The target was a DUF2153 family protein.

Target sequence: MSSAFYRYIEYLLREQKNLEEKVNTMSKAELVSLGRSLVATYEESLRGFDGWFTNFYIMDKMEEETLKDIVRNLISIGFQLLKYDRDITKAWYEMEMSEKKRMAEEEAKKKTASSIV

Starting minibinder sequence: MSDEDQDELREEILFISAMLKLIVEIFTLMRRSPGGDPETQRELRRLVRQLEEVQEARARRRAA

In silico complex, binder last:
């Protein structure tokens, strides 16, 4: 289990207030990048839980209802984040296509202006 | 693009961050106290309720 992952997650936990301030000042590109990073962070948390849930000692000691609730919520959030990842990827693609279109229009304008003379 | 689109992105990031914070808190507690003593089990139930509340708040917001 990666200690770098734990340090990053601890940073997020402590910086929740700071994150609210940051997102108000972020560009769309920065928001898209952060959103993808959060999905990646969830994926790493699943690796932690997977390693933990294979530990029979822990499974045997915890209340069954609490374990069921944790697993149910992880699955539900997983489906939410999969949908979110598709939405963010679409937003990223649209930004890339919009930028390419703008650059192509600028180049076409230069070409047209050049051929008038 | 629009201010409305950016506000939606910001809101989603904050919901996801809140959910991730709670998931990490649950995992950290389970890792630190694997014996499942009564206090740990009570705190786990509390964290799970908070996680459910964040998800419900997100669902309400998206339905509006």
């Amino acid at each position: 289990m990666s200690s770098a992952f734990y340090r990053y997650i601890e940073y997020l936990l402590r910086e929740q207030k700071n994150l609210e301030e940051k997102v108000n000042t972020m560009s769309k590109a920065e928001l898209v990048s952060l959103g993808r990073s959060l999905v990646a962070t969830y994926e790493e948390s699943l690796r932690g839980f997977d390693g933990w849930f294979t530990n029979f000692y822990i499974m045997d000691k915890m209340e069954e209802e609490t374990l069921k609730d944790i697993v149910r919520n992880l699955i539900s959030i997983g489906f939410q984040l999969l949908k979110y990842d598709r939405d963010i990827t679409k937003a990223w693609y649209e930004m890339e296509m919009s930028e390419k279109k703008r650059m192509a229009e600028e180049e076409a304008k230069k070409k047209t202006a050049s051929s008038i003379v | 693009m629009s201010d409305e689109d950016q506000d939606e992105l910001r809101e989603e990031i904050l919901f996801i961050s809140a959910m991730l914070k709670l998931i990490v808190e649950i995992f950290t507690l389970m890792r630190r106290s694997p014996g499942g003593d009564p206090e740990t089990q009570r705190e786990l139930r509390r964290l799970v309720r908070q996680l459910e509340e964040v998800q419900e708040a997100r669902a309400r917001r998206r339905a509006a």

All structures here were computer models of the complex, and all binding outcomes were predictions rather than measurements.

The first variant changed the binder's glutamate 12 to alanine and lysine 21 to leucine. Both sat in helix 1, against target Tyr84 and Leu13, respectively. Predicted binding strength was far lower than for the starting design, which was retained. The variant could not be placed reliably on the target, so there were no new contacts to interpret and no way to divide the blame.

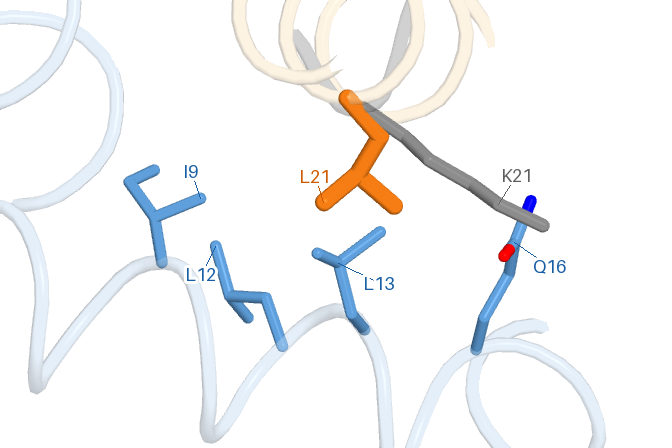
Lysine 21 to leucine near target Ile9, Leu12, Leu13 and Gln16, with the old side chain gray, the new one orange and target residues blue. Only one of the repeated predictions is pictured each time, with dashes for its possible hydrogen bonds; the text follows the consensus of the predictions, so the two can differ.

Next came phenylalanine 27 to glutamine, replacing a helix 1 ring that touched target Met1, Tyr6, Gly48, Phe49 and Trp52. The mutation enhanced predicted affinity and was carried forward. Glutamine stayed against Gly48 and Phe49 and made a hydrogen bond to the backbone of target Ser45. That bond, which a phenyl ring cannot make, may have helped, although contacts also shifted elsewhere, including a new salt bridge from binder Glu52 to target Arg72.

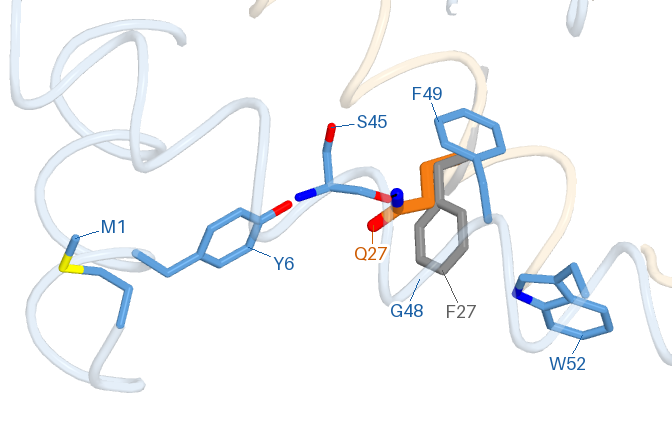
Phenylalanine 27 to glutamine, with target Tyr6, Ser45, Gly48, Phe49 and Trp52.

Methionine 30 to tyrosine altered a helix 1 residue that rested against target Phe49 and Met62. This variant was predicted to underperform the best design so far by a wide margin. Tyrosine touched target Trp52, Ile58 and Met62 but left Phe49, and binder Ile26 lost target Ile70. A rigid ring probably fitted this hydrophobic patch less well than flexible methionine.

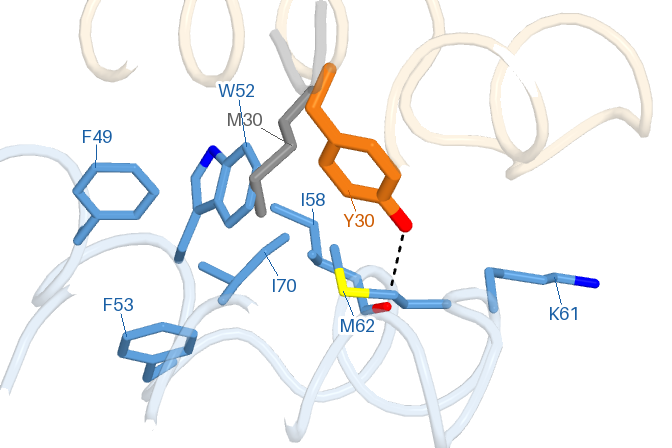
Methionine 30 to tyrosine among target Phe49, Trp52, Ile58, Met62 and Ile70.

In helix 2, glutamine 55 to isoleucine replaced a side chain that touched target Ile77 and hydrogen-bonded to Asn73, Ser76 and Gln80. Computed binding strength fell far below that of the best design so far. Isoleucine still reached Asn73 and Ile77, but a hydrocarbon side chain cannot form hydrogen bonds, and leaving this polar patch without a partner was the likely cost.

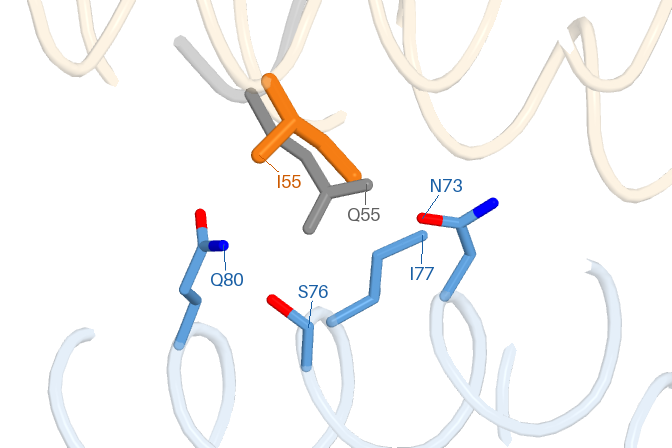
Glutamine 55 to isoleucine beside target Asn73, Ser76, Ile77 and Gln80.

Glutamine 27 to asparagine shortened the binder side chain that bonded to the target's Ser45 backbone and lay against Gly48 and Phe49. The mutation reduced predicted affinity. Asparagine preserved the hydrogen bond and the Phe49 contact but lost Gly48, suggesting that reach and packing mattered beyond simply having an amide.

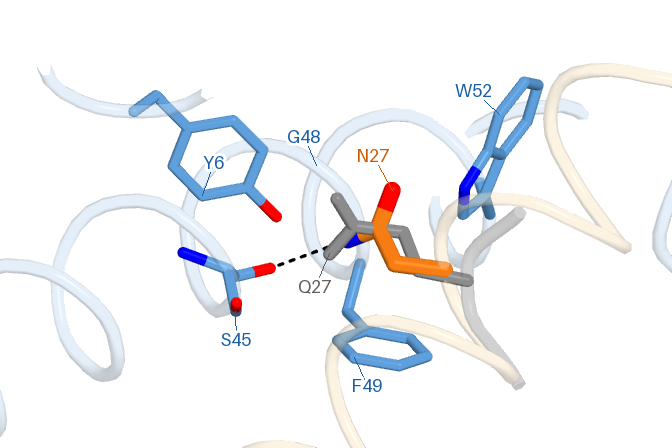
Glutamine 27 to asparagine, with target Ser45, Gly48 and Phe49.

The next variant combined isoleucine 26 to leucine in helix 1 with glutamate 52 to aspartate in helix 2. Ile26 had touched target Phe49 and Ile70, while Glu52 had formed a salt bridge with target Arg72 and a hydrogen bond with Asn73, close to the like-charged Asp69. In the predictions, the variant greatly underperformed the best design so far. Leucine kept only Phe49, and aspartate only Asn73. Either loss could have mattered, since even conservative mutations alter shape and reach.

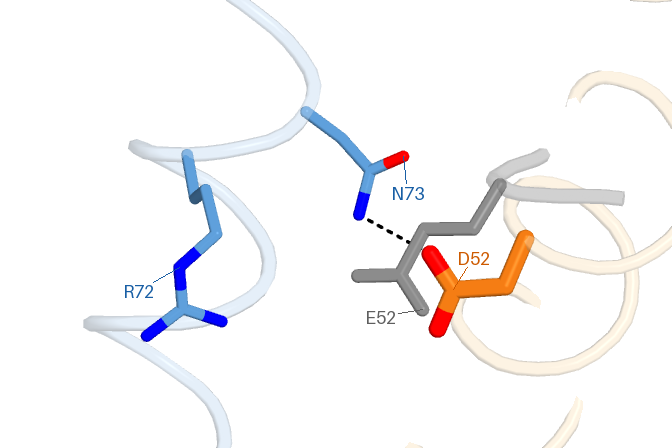
Glutamate 52 to aspartate next to target Arg72 and Asn73.

Glutamine 6 to phenylalanine was paired with glutamine 27 to histidine. Early in helix 1, Gln6 had only grazed target Met26, Ser27, Lys28 and Leu31, whereas Gln27 engaged target Ser45, Gly48 and Phe49. Modeled binding was weaker than for the best design so far. Phenylalanine settled against Lys28, and histidine touched target Phe5, Gly48 and Phe49 without bonding to Ser45. The missing bond may have contributed, but neither mutation was tested alone.

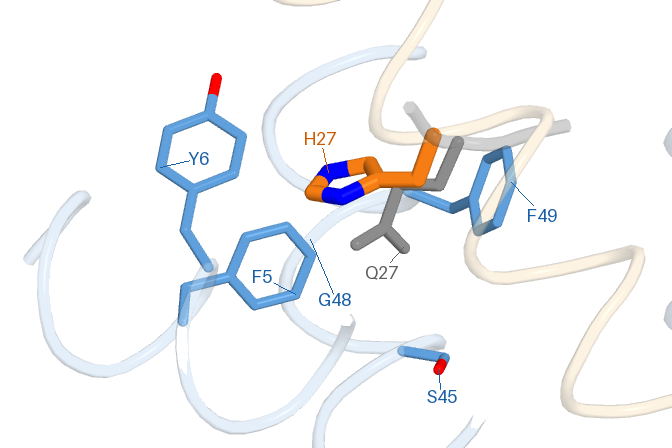
Glutamine 27 to histidine near target Phe5, Ser45, Gly48 and Phe49.

Another helix 1 pair followed: methionine 19 to arginine and glutamate 25 to phenylalanine. Met19 had touched target Ile77, and Glu25 had no consistent partner. Together the mutations enhanced predicted affinity, and both were kept alongside Gln27. Arginine retained Ile77 while hydrogen-bonding to target Asn73, Ser76 and Gln80, as suits a long hydrocarbon stem with a polar tip. Phenylalanine found a hydrophobic patch formed by target Phe5, Tyr8, Ile9 and Leu12. Either or both could have produced the gain.

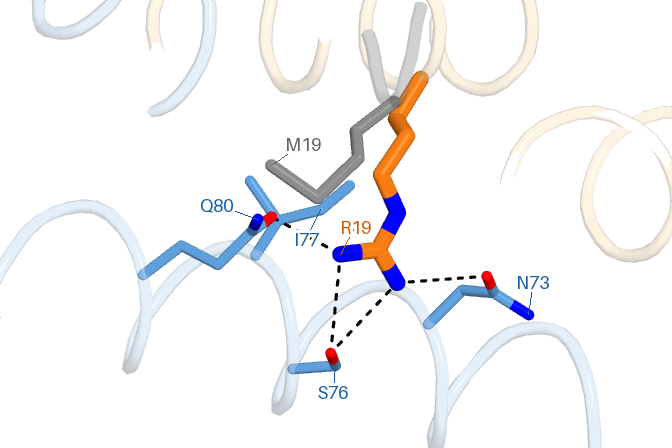
Methionine 19 to arginine, with target Asn73, Ser76, Ile77 and Gln80.

Glutamate 39 to arginine reversed the charge of a helix 2 residue that hydrogen-bonded to the backbone of target Met1 and Ser2. The variant was predicted to perform like the best design so far and was not adopted. Arginine merely brushed Ser2, so the bonds to this possibly mobile end of the target seemed to be worth little.

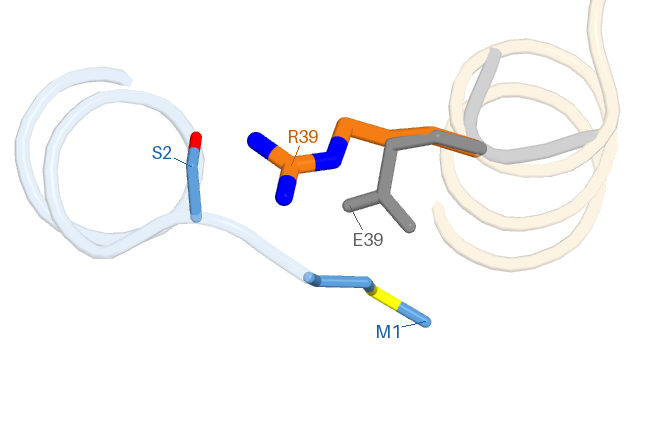
Glutamate 39 to arginine beside target Met1 and Ser2.

One turn along helix 2, glutamate 43 to alanine trimmed a side chain lying against target Met1 and Phe5. Expected binding strength was level with the best design so far, and glutamate stayed. Alanine maintained both contacts, which suggested that the carboxylate added little.

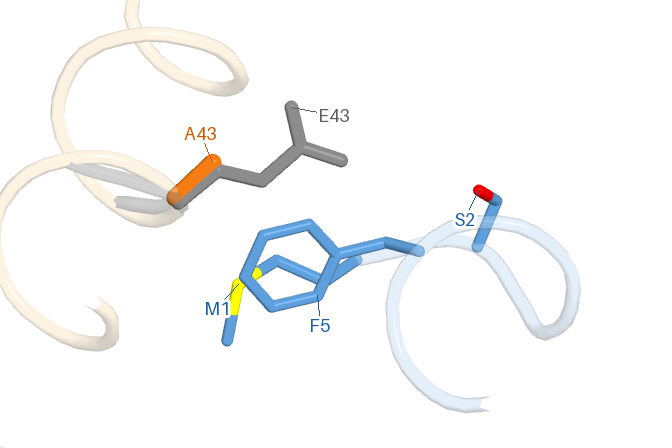
Glutamate 43 to alanine, with target Met1, Ser2 and Phe5.

Aspartate 5 to asparagine was then combined with methionine 30 to tyrosine, both in helix 1. Asp5 had no lasting contact with the target, and Met30 now touched target Phe49, Trp52 and Met62. The pair reduced computed affinity. Asn5 remained unengaged, while tyrosine again reached target Ile58 at the expense of Phe49. Given its earlier result alone, tyrosine was the likelier cause.

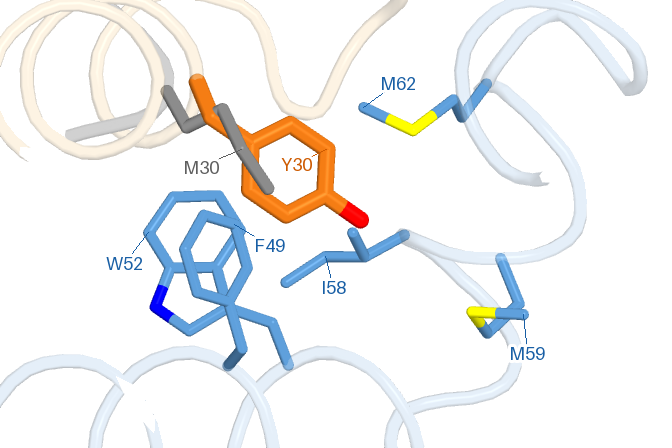
Methionine 30 to tyrosine near target Phe49, Trp52, Ile58 and Met62, with the old binder laid onto the new pose.

Isoleucine 13 to leucine came with phenylalanine 15 to tyrosine. In helix 1, Ile13 had contacted target Leu31 and Leu34, and Phe15 had leaned on target Gln80. The modeled variant underperformed the best design so far. Both new residues kept those partners, and leucine added target Leu38, so local contacts did not explain the decline. Farther away, binder Arg46 lost target Met1 and Phe5, among other shifts.

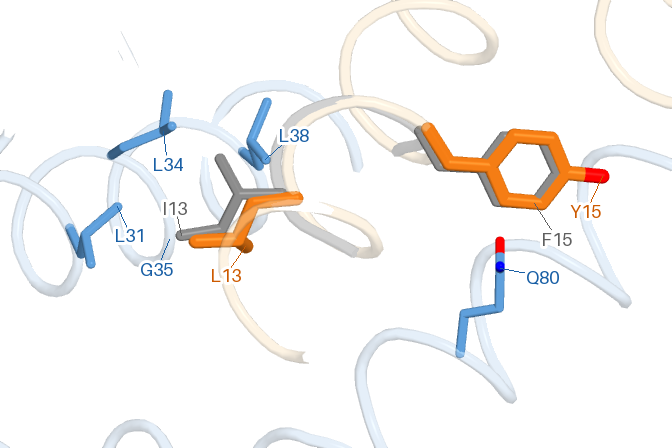
Isoleucine 13 to leucine and phenylalanine 15 to tyrosine, with target Leu31, Leu34, Leu38 and Gln80.

The next mutations were arginine 19 to histidine and methionine 30 to valine. Arg19 had bonded to target Asn73, Ser76 and Gln80 while touching Ile77, and Met30 had sat against target Phe49, Trp52 and Met62. Predicted binding was far weaker than for the best design so far. Histidine held only Ile77, valine exchanged Phe49 for target Ile58, and binder Ile26 also lost Phe49. The shorter side chains plausibly cost both hydrogen bonding and hydrophobic packing, in unknown proportions.

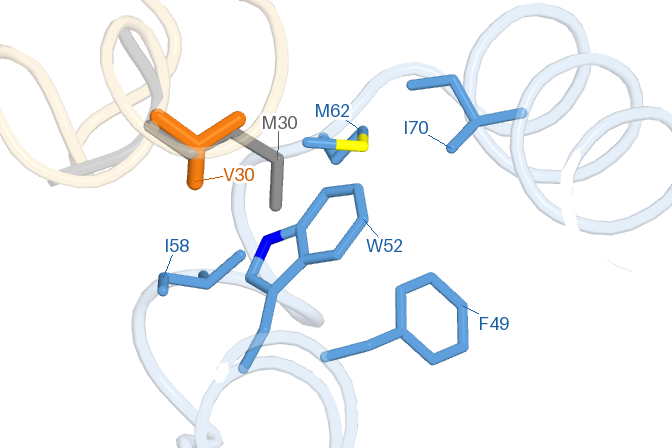
Methionine 30 to valine among target Phe49, Trp52, Ile58 and Met62.

Leucine 51 to methionine changed a helix 2 residue that rested on target Asn73. The mutation was neutral for predicted affinity and was not kept. Methionine made the same contact, so either nonpolar side chain appeared adequate there.

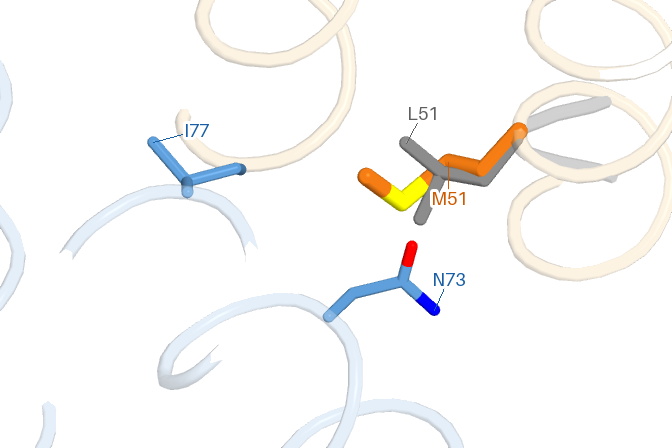
Leucine 51 to methionine next to target Asn73 and Ile77.

Back in helix 1, arginine 10 to threonine replaced a residue that touched target Val23 and Leu31 and hydrogen-bonded to the Val23 backbone. This variant was predicted to outperform the best design so far and took its place. Threonine gave up the bond but kept both nonpolar contacts. Nearby, binder Gln6 gained a hydrogen bond to the backbone of target Met26, and binder Glu12 gained a salt bridge with target Lys83. The smaller residue may have let this end of the helix settle more favorably.

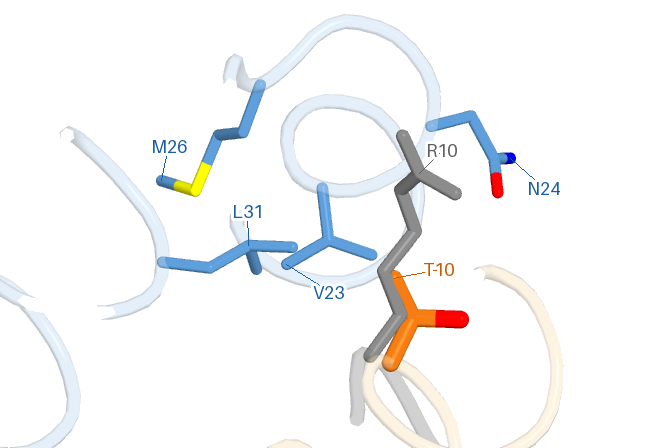
Arginine 10 to threonine, with target Val23, Asn24, Met26 and Leu31.

Glutamine 27 to phenylalanine restored the binder's original residue. By now Gln27 bonded to both the backbone and side chain of target Ser45 and touched Phe49 and Trp52. Computed binding strength was about equal to that of the best design so far, so glutamine remained. Phenylalanine lay against target Gly48 and Phe49 with no hydrogen bonds. Glutamine's earlier advantage therefore seemed to depend on the rest of the interface, which had since changed.

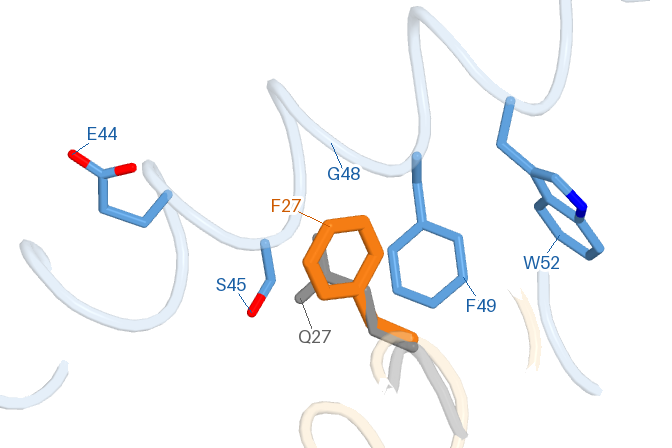
Glutamine 27 to phenylalanine near target Ser45, Gly48, Phe49 and Trp52.

Glutamate 12 to leucine replaced the helix 1 residue that paired with target Lys83, rested on Tyr84 and sat near the like-charged Asp87. The mutation sharply reduced predicted affinity. Leucine touched target Gln80, Lys83 and Tyr84, and binder Glu8 took over the salt bridge, but binder Leu9 and Thr10 lost contacts. Glutamate may have helped position this stretch of helix, an inference consistent with the poor result of the variant carrying alanine here.

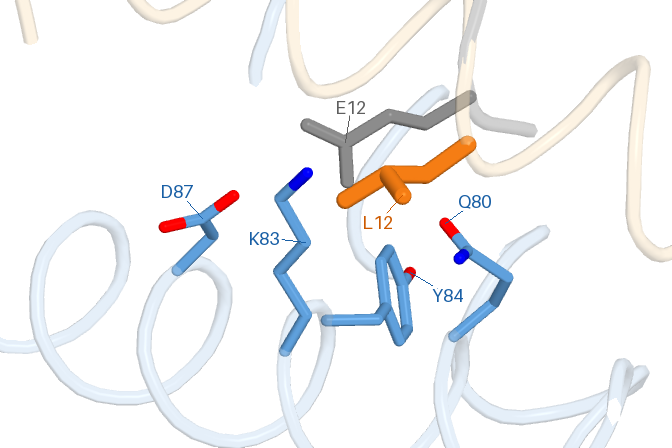
Glutamate 12 to leucine beside target Gln80, Lys83, Tyr84 and Asp87.

Valine 24 to leucine enlarged a helix 1 residue that only skimmed target Thr41 and Ser45. The variant was predicted to underperform the best design so far. Leucine made fuller contact with both, but binder Gln6, Thr10 and Glu12 lost their respective links to target Met26, Leu31 and Lys83. The extra bulk may have nudged the helix out of position.

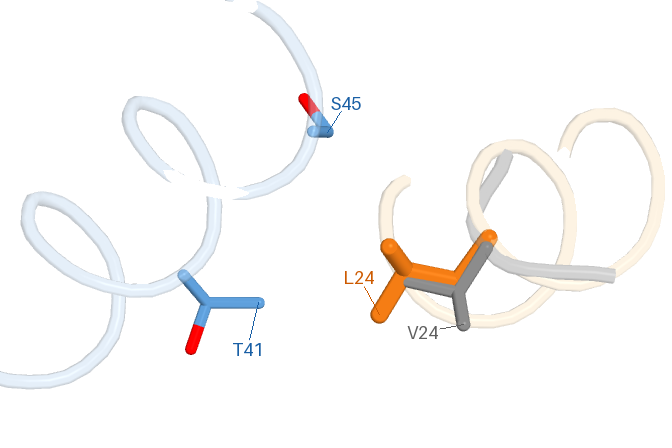
Valine 24 to leucine, with target Thr41 and Ser45.

The best design overall carried arginine 10 to threonine, methionine 19 to arginine, glutamate 25 to phenylalanine and phenylalanine 27 to glutamine. It was predicted to bind far better than the starting design, and its interface was modeled with confidence.

Final sequence: MSDEDQDELTEEILFISARLKLIVFIQTLMRRSPGGDPETQRELRRLVRQLEEVQEARARRRAA

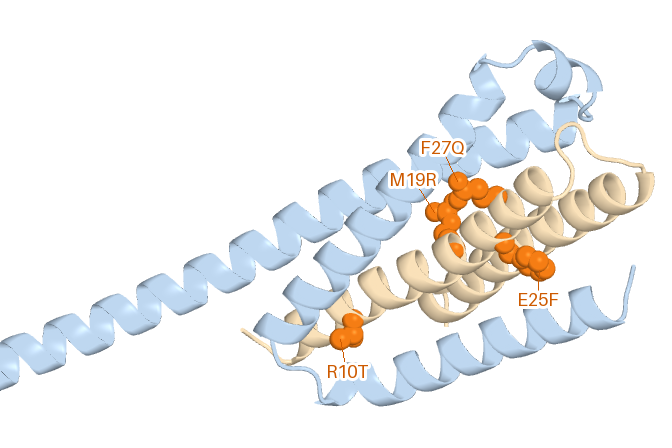
The final complex, with the target pale blue, the binder pale orange and side chains that differ from the start as orange spheres.

The predictions favored a binder whose first helix carried most of the interface. Binder Ile13, Ile16, Leu20, Ile23 and Ile26 covered a hydrophobic surface that included target Leu38, Phe49 and Ile77. Flexible methionine suited position 30, against target Phe49, Trp52 and Met62. An aromatic ring at 25, facing the target patch from Phe5 to Leu12, was favored jointly with arginine at 19, which was long enough to hydrogen-bond to target Asn73, Ser76 and Gln80. Glutamate was preferred at 12, near target Lys83, and compact threonine at 10. Position 27 ultimately accepted glutamine or phenylalanine, while 39, 43 and 51 in helix 2 tolerated the mutations tried.

The predictions disfavored nonpolar replacements for binder Glu12 or Gln55, tyrosine at 30, the shorter asparagine at 27 and the bulkier leucine at 24. On the whole, they favored giving the target's polar groups partners and sizing hydrophobic side chains so that contacts along the rest of the helix stayed intact.